Mutational analysis of a minibinder against a Bacillus pseudomycoides protein

The target is a type 1 glutamine amidotransferase-like domain-containing protein from Bacillus pseudomycoides, or possibly one domain of it. The binder is a 73-residue miniprotein.

Target sequence: MKEVKKKIVKLKIKKFPNRKWGILMRKMILYSDQIQEDRKLDYELLRLLNKENPSIAYLRSSSDETGKYFNNVVKYYRDLGISKVEYFDLDKEYDERKVNNIFNYDAIHLSGGNTFRFLNSLRKRNLLHSLKSYVENGGVLIGVSAGSIIVSVKYSPPIICK

Starting binder: MLTKKEYKEIIKNLLENYKETGSDYEVLISLNNPDFVKELEKIVGKDSDDDDDTIDIFLDDEDEVDKFIKKLK

The two are predicted to dock like this:
Amino acid sequence: MKEVKKKIVKLKIKKFPNRKWGILMRKMILYSDQIQEDRKLDYELLRLLNKENPSIAYLRSSSDETGKYFNNVVKYYRDLGISKVEYFDLDKEYDERKVNNIFNYDAIHLSGGNTFRFLNSLRKRNLLHSLKSYVENGGVLIGVSAGSIIVSVKYSPPIICK
Amino acid sequence: MLTKKEYKEIIKNLLENYKETGSDYEVLISLNNPDFVKELEKIVGKDSDDDDDTIDIFLDDEDEVDKFIKKLK
């Protein structure tokens, strides 16, 4: 029996007809996971970043107390030639000044974990609007598992207080 | 592993978010769900032999977006 292979969905949408693609484009990469290699999607990430050794801000909603998850992510990106990966914590080690620096990175990686907790943390820290602006200005969002769901979430008033 | 429902939600949200943005969109999604792959291939109308790893969804305006959302029902 043939094993099911991953497919990549390439979704491209023009906002304004009769324009060339690629001008002022929102860019997102949504992984199912990064436990197993997804080299086709990895190469698309490298193409979108179009920079040697781009910087990645790794953002977590639950503290990585042992460093287990961050070490795995560092290794994953190092295998792609990316050595500039920094850890940012929305939980026990939260530092507003440090976290606000994520928008200066070439990409922001939204980790896996609990989707509700992650979204609640982003709203509590007023980061959703900034993430939306980051992508509108050419920043690359990387979602993995729950992070992929979070990347797709539309900012909607009002149900969760800021 | 994302479920079929979660993949649908992701794509529908991205399409709805497009309506509220001022920018073109490029999103690459690892699709690890064979039932949803079949659904997307039916919508796109693509016959794949065994060497095409990519499903292209290229939408040129809001009308095409609206039609695609309806097909994801």
């Amino acid at each position: 029996m043939k094993e099911v292979k991953k497919k990549i969905v390439k979704l491209k949408i023009k906002k304004f007809p009769n324009r060339k693609w690629g001008i002022l484009m929102r860019k997102m990469i949504l992984y199912s996971d990064q436990i197993q290699e997804d080299r086709k999607l990895d190469y698309e990430l490298l193409r979108l970043l179009n920079k040697e050794n781009p910087s990645i801000a790794y953002l977590r909603s639950s503290s990585d107390e042992t460093g287990k998850y961050f070490n795995n992510v560092v290794k994953y990106y190092r295998d792609l030639g990316i050595s500039k990966v920094e850890y940012f914590d929305l939980d026990k080690e939260y530092d507003e000044r440090k976290v606000n620096n994520i928008f200066n990175y070439d990409a922001i990686h939204l980790s896996g974990g609990n989707t509700f907790r992650f979204l609640n943390s982003l709203r509590k820290r007023n980061l959703l609007h900034s993430l939306k602006s980051y992508v509108e200005n050419g920043g690359v969002l990387i979602g993995v598992s729950a992070g992929s769901i979070i990347v797709s979430v539309k900012y909607s008033p009002p149900i969760i207080c800021k | 592993m994302l479920t079929k429902k979660e993949y649908k939600e992701i794509i529908k949200n991205l399409l709805e978010n497009y309506k509220e943005t001022g920018s073109d969109y490029e999103v690459l999604i690892s699709l690890n769900n064979p039932d949803f792959v079949k659904e997307l291939e039916k919508i796109v109308g693509k016959d794949s032999d065994d060497d095409d790893d990519t499903i292209d969804i290229f939408l040129d305006d809001e009308d095409e977006v609206d039609k695609f959302i309806k097909k994801l029902k």

The site centers on two target strands, Lys7 to Lys14 and Arg26 to Tyr31. The binder's first strand hydrogen-bonds to both through its backbone, and its second strand runs along the other edge of the Lys7 strand. Its first helix lies against target Ile149 and Ser152. All structures and outcomes here are computed, and no binding has been measured. Each variant is compared with the incumbent, the best design so far.

1. Predicted binding verdict, F58Q in the binder: steady. Phe58, on the second strand, rests against target Lys10 and Lys12, whereas glutamine only grazes Lys12 and Lys14. The ring's contact with these lysines appears dispensable. The starting design remains the incumbent.

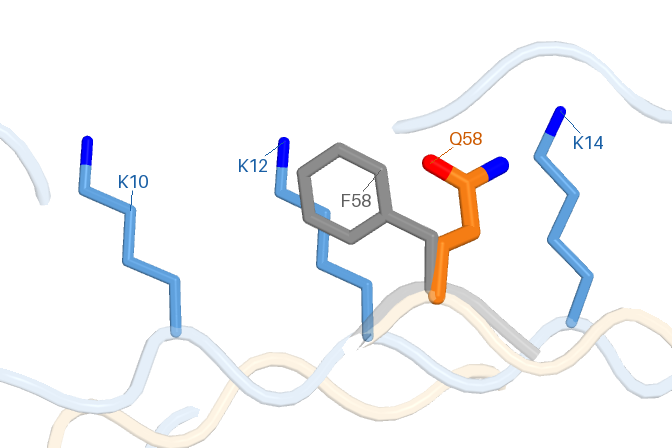
F58Q beside target Lys10, Lys12 and Lys14, with the old side chain gray, the new one orange and target residues blue. Here and below, any dashes link polar atoms that lie close in one sampled model; a bond that most other predictions lack is treated as absent in the text.

2. When Y25M is modeled, the complex is stabilized. Methionine keeps the tyrosine's first-strand backbone bond to target Ile13 and its packing against Ile13, Arg26 and Met28. Nearby, binder Thr21 and Ser23 gain hydrogen bonds to target Arg26, while contacts with target Lys15 recede. A slim, flexible chain may fit here more easily than a ring. This variant becomes the incumbent.

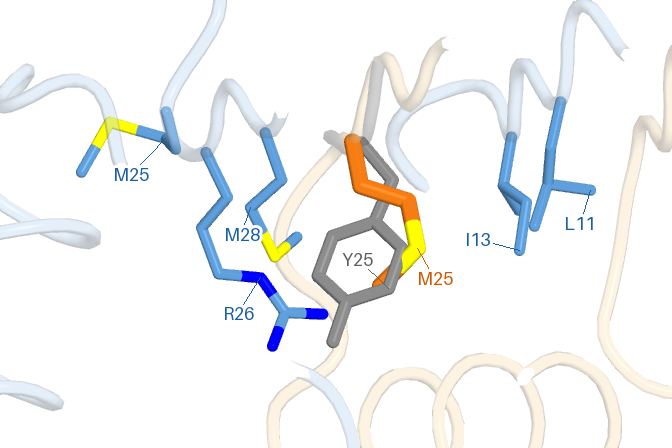
Y25M with target Ile13, Arg26 and Met28.

3. Introduced together, Y18W, I29R and I57A are predicted to impair binding severely, and the model finds no reliable placement for the binder. In the incumbent, helical Tyr18 touches target Ile13, while the strand residues Ile29 and Ile57 cover target Val9 with Leu30 and Leu11, respectively. Adding a charge and removing bulk over this nonpolar surface could both be costly, but the three effects cannot be separated. None is kept.

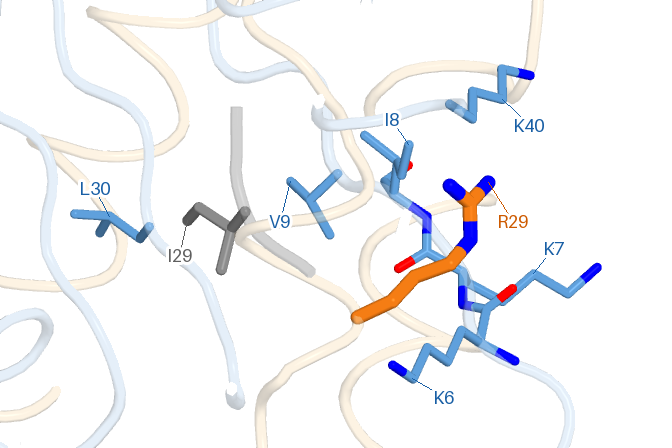
I29R, laid onto the earlier design's pose, near target Val9 and Leu30.

4. Predicted binding verdict, L31Q: essentially unchanged. At the end of the first strand, glutamine retains the backbone bond to target Lys7 and the contact with Val9, giving up only the packing against Lys7. This edge position seems to accept a polar group. The incumbent stands.

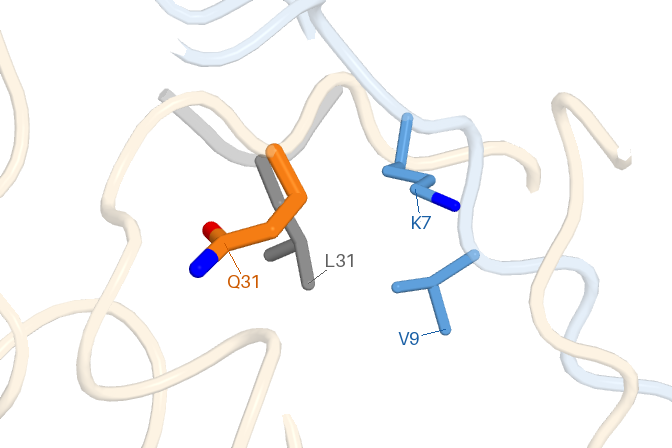
L31Q with target Lys7 and Val9.

5. When L28I is modeled, the complex is largely unaffected. Isoleucine preserves the first strand's backbone bonds to target Met28 and Leu30, still packs against Lys10, Ile29 and Glu44, and also reaches Leu41. The two nonpolar isomers appear interchangeable here, and Leu28 stays.

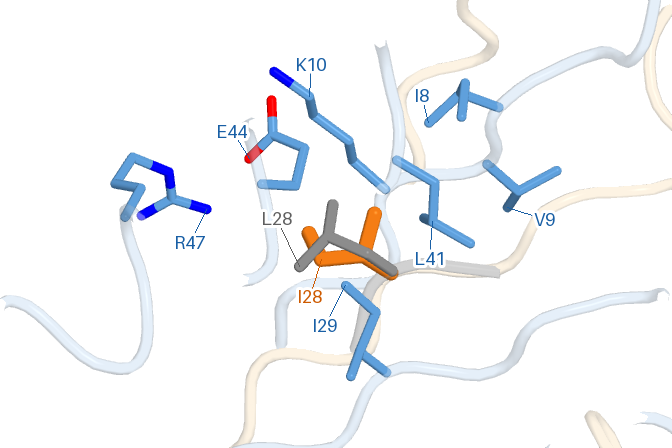
L28I among target Lys10, Ile29, Leu41 and Glu44.

6. The combination of L2M, V27I and N32G is expected to weaken binding greatly. Near the binder's N-terminus, Met2 only brushes target Ser145 and Ile149, which leucine packed against. Loop residue Gly32 loses the contact with target Lys6. Ile27 adds target Leu11 to its neighbors Met28 and Leu30, but binder Leu14 and Ile29 lose contact with target Leu11 and Val9, respectively. Crowding is plausible, though no single mutation can be blamed. The variant is discarded.

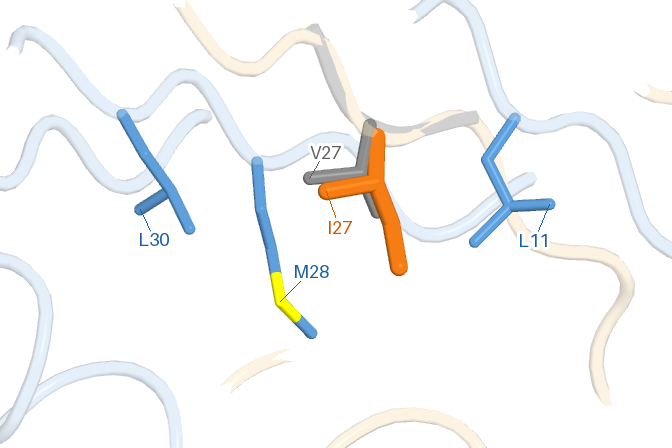
V27I with target Leu11, Met28 and Leu30.

7. Predicted binding verdict, T54Y: improved. Thr54, on the second strand, touches only target Lys10. Tyrosine extends across Ile8, Lys10 and Glu44 and hydrogen-bonds to Glu44. The gain probably comes from a ring that covers nonpolar surface while placing its hydroxyl beside a carboxylate. Tyr54 joins Met25 in the incumbent.

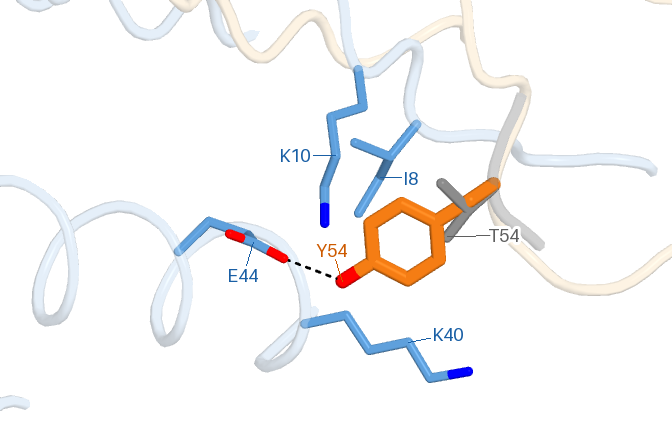
T54Y with target Ile8, Lys10 and Glu44.

8. When N13F is modeled, the complex is destabilized. Asn13, on the first helix, lies against target Ser152, and phenylalanine spreads onto Val153 and Lys154 as well. These added contacts do not explain the decline, although the ring may be a poor match for this partly polar edge. Asn13 is retained.

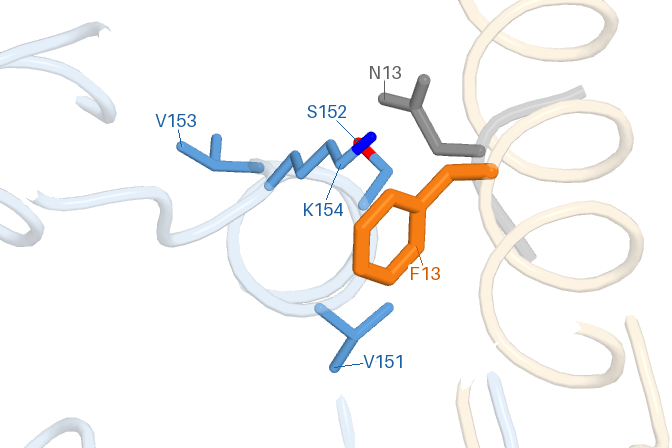
N13F near target Ser152, Val153 and Lys154.

9. Introduced into the incumbent, V27M is predicted to impair binding sharply. Valine, in the middle of the first strand, fits against target Leu11, Met28 and Leu30. Methionine loses Leu30, and binder Glu6, Leu14 and Ile29 lose their packing on target Ile149, Leu11 and Val9, respectively. The longer chain seems to disturb a closely fitted nonpolar core. Val27 stays.

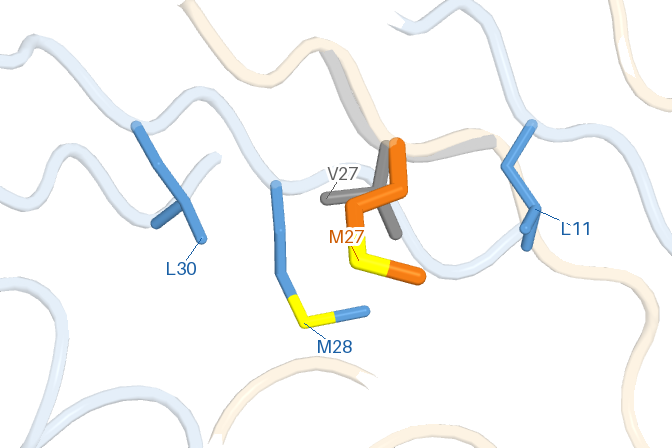
V27M with target Leu11, Met28 and Leu30.

10. Predicted binding verdict, L15K with M25Q and E41N: much worse. On the first helix, Lys15 gives up leucine's contact with target Leu11, and on the second, Asn41 forfeits the salt bridge to target Lys7. Gln25 hydrogen-bonds to target Arg26 but no longer packs against Ile13 or Met28. Both nonpolar and ionic contacts are lost, and this variant alone cannot show which matter. The incumbent is unchanged.

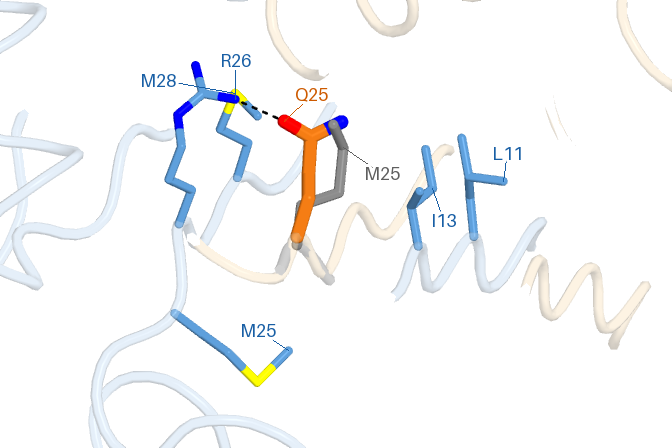
M25Q with target Ile13, Arg26 and Met28.

11. When L28Q is modeled, the complex is strongly destabilized. Glutamine keeps the backbone pairing and gains a hydrogen bond to target Glu44, but loses Leu48, and binder Tyr54 stops packing against Glu44. Since isoleucine is tolerated, the position probably needs a nonpolar side chain, with a new hydrogen bond too little to repay burying an amide. Leu28 is kept.

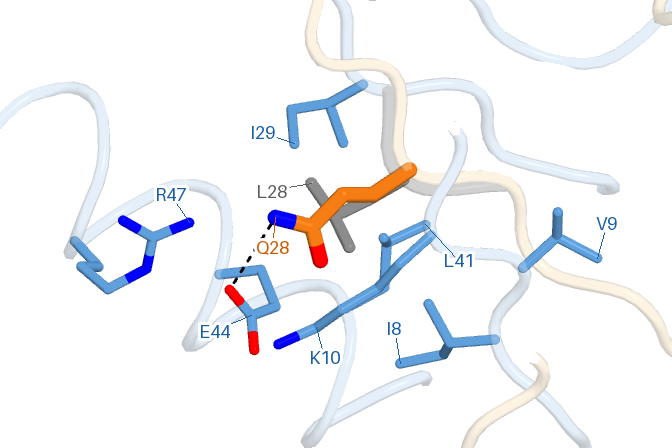
L28Q among target Lys10, Ile29 and Glu44.

12. Introduced into the incumbent, S30E has little predicted effect on binding. The first-strand backbone bond to target Leu30 persists. Glutamate adds a salt bridge to target Lys6 and hydrogen bonds to Gln36 and the backbone of Ser32 and Asp33. It also approaches the negative charge of Asp33, which may cancel those gains. Ser30 stays.

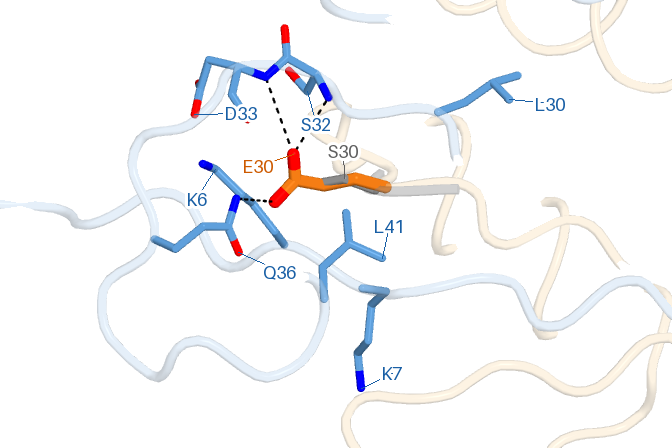
S30E with target Lys6, Ser32, Asp33 and Gln36.

13. Predicted binding verdict, D52N: steady. This loop residue bonds to target Lys7 through its backbone both before and after the mutation, so its charge appears to matter little. The mutation is not adopted.

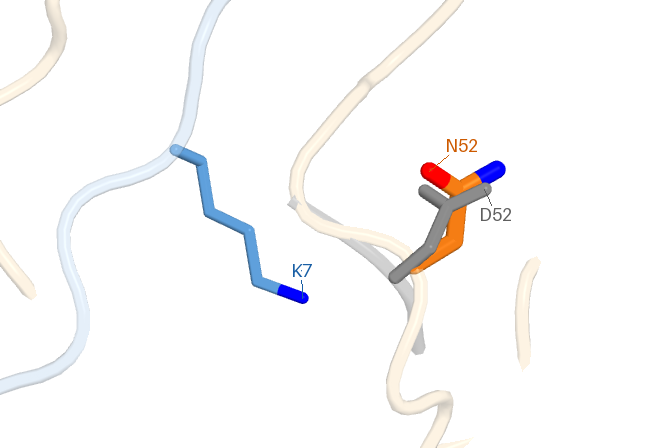
D52N beside target Lys7.

14. When T21Y, S23Q and D60W are modeled together, the complex is about as stable as before. At the end of the first helix, Tyr21 trades a hydrogen bond to target Arg26 for one to the backbone of Tyr155, and packs against Arg26 and Lys132. In the loops, Gln23 bonds to the backbone of target Leu24 and Glu136, while Trp60 only skims target Lys14 and Lys15. These peripheral changes bring no net gain and are not kept.

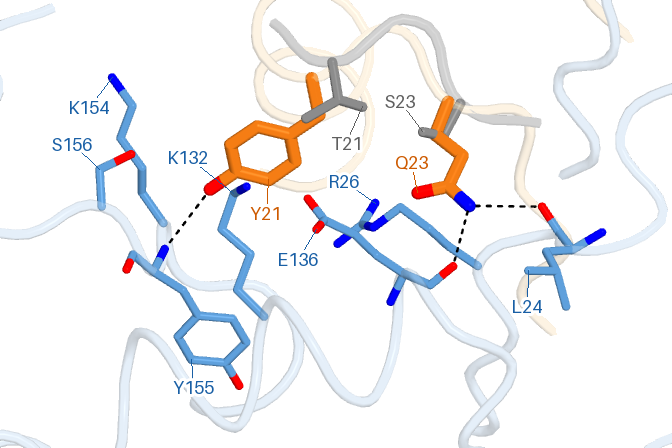
T21Y and S23Q near target Leu24, Arg26, Lys132, Glu136 and Tyr155.

15. Introduced into the incumbent, S30V is predicted to impair binding substantially. Valine keeps the backbone bond to target Leu30 and adds packing against Lys6, Tyr31 and Leu41, while binder Ser23 and Phe58 lose packing on target Arg26 and Lys10. Because the larger glutamate is tolerated, size alone is an unlikely cause. Branching close to the backbone, or the lack of a polar group, may be responsible. Ser30 remains.

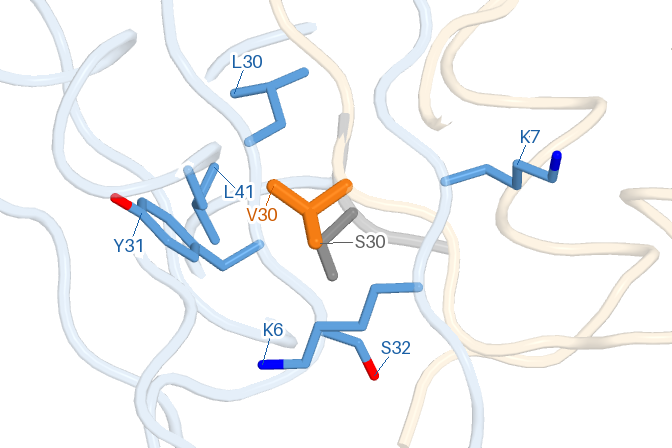
S30V with target Lys6, Tyr31 and Leu41.

16. Predicted binding verdict, D56L: little changed. Asp56, on the second strand, hardly reaches target Lys10, whereas leucine packs against it. As at binder position 58, nonpolar contact with this lysine seems to count for little. The incumbent stands.

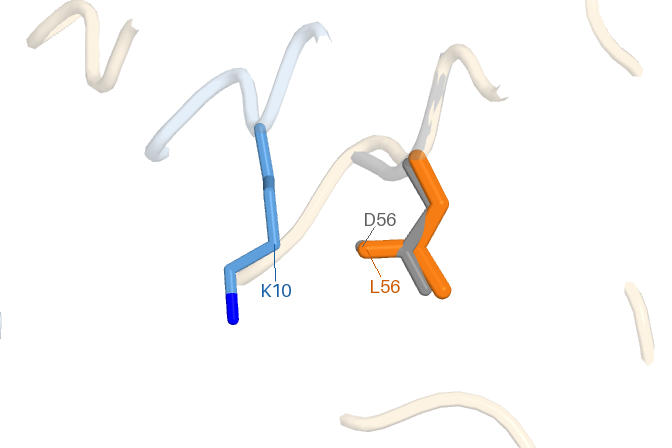
D56L beside target Lys10.

17. When G22R is modeled, the complex is essentially unaffected. The loop glycine has no lasting contact with the target, and arginine only grazes target Lys15, Phe16 and Glu136. It forms no salt bridge and probably stays mostly in solvent. Gly22 is retained.

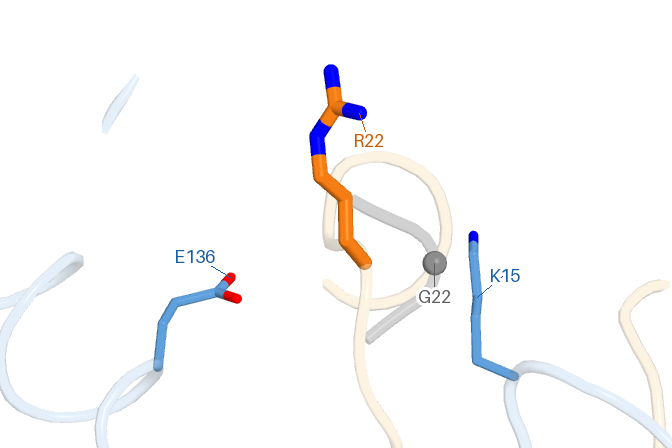
G22R near target Lys15 and Glu136, with the old binder laid onto the new pose.

18. Introduced together, N33V, D52S and D60N are predicted to improve binding. All three lie in loops. Position 33 has no persistent target contact before or after, Ser52 preserves the backbone bond to target Lys7, and Asn60 lightly touches target Lys15 as well as Lys14. The contacts do not account for the gain. An effect on the binder's own loop conformations is possible, but no one mutation can be credited. All three enter the incumbent.

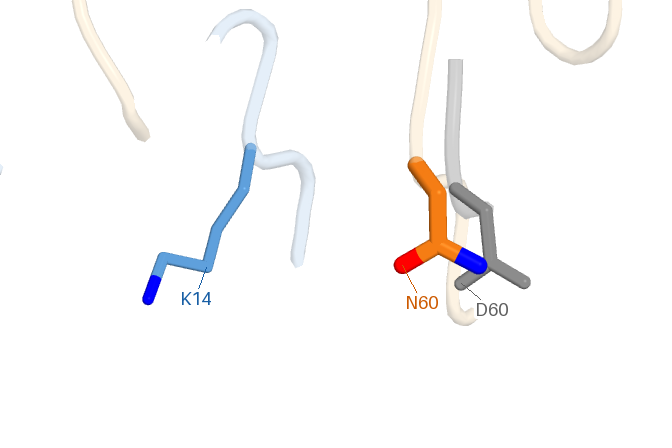
D60N beside target Lys14.

19. Predicted binding verdict, M25Q alone: steady. Here glutamine keeps methionine's packing against target Ile13, Arg26 and Met28 and hydrogen-bonds to Arg26, while binder Thr21 loses its bond to that residue. This supports a preference for a slim chain, polar or not. It also points to L15K, E41N or the combination as the cause of the decline in variant 10, although the background differs. Met25 stays.

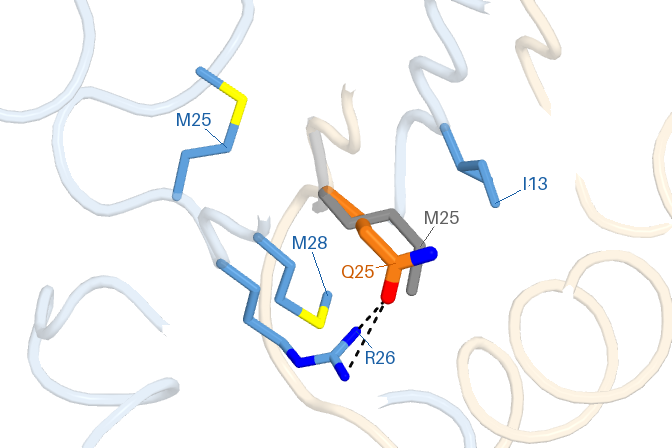
M25Q with target Ile13, Arg26 and Met28.

The best design is variant 18, which carries Y25M, N33V, D52S, T54Y and D60N. It is predicted to bind far better than the starting design, and its interface is modeled with confidence.

Final binder: MLTKKEYKEIIKNLLENYKETGSDMEVLISLNVPDFVKELEKIVGKDSDDDSDYIDIFLNDEDEVDKFIKKLK

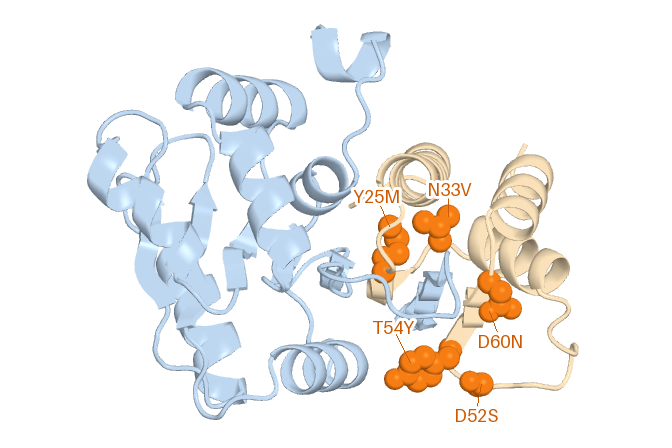
The final complex, with the target pale blue, the binder pale orange and side chains that differ from the start as orange spheres.

For this target, the predictions favor a binder whose two strands pair with the target's backbone and cover Val9, Leu11, Ile13, Met28 and Leu30. Within the binder, they favor compact valine at 27, leucine or isoleucine at 28, a flexible methionine or glutamine at 25, and serine or glutamate at 30. Tyrosine at 54 is preferred to threonine, probably because it both packs and bonds to target Glu44. Binder Leu2, Leu15, Ile29, Glu41 and Ile57 are prudent to keep, although they are changed only in combinations, as is the loop set of Val33, Ser52 and Asn60.

Binder positions 22, 31, 52, 56 and 58 accept the substitutions tried with little predicted effect. The models disfavor methionine at 27, glutamine at 28, valine at 30 and phenylalanine at 13. They favor a close fit along the paired strands over simply adding contacts.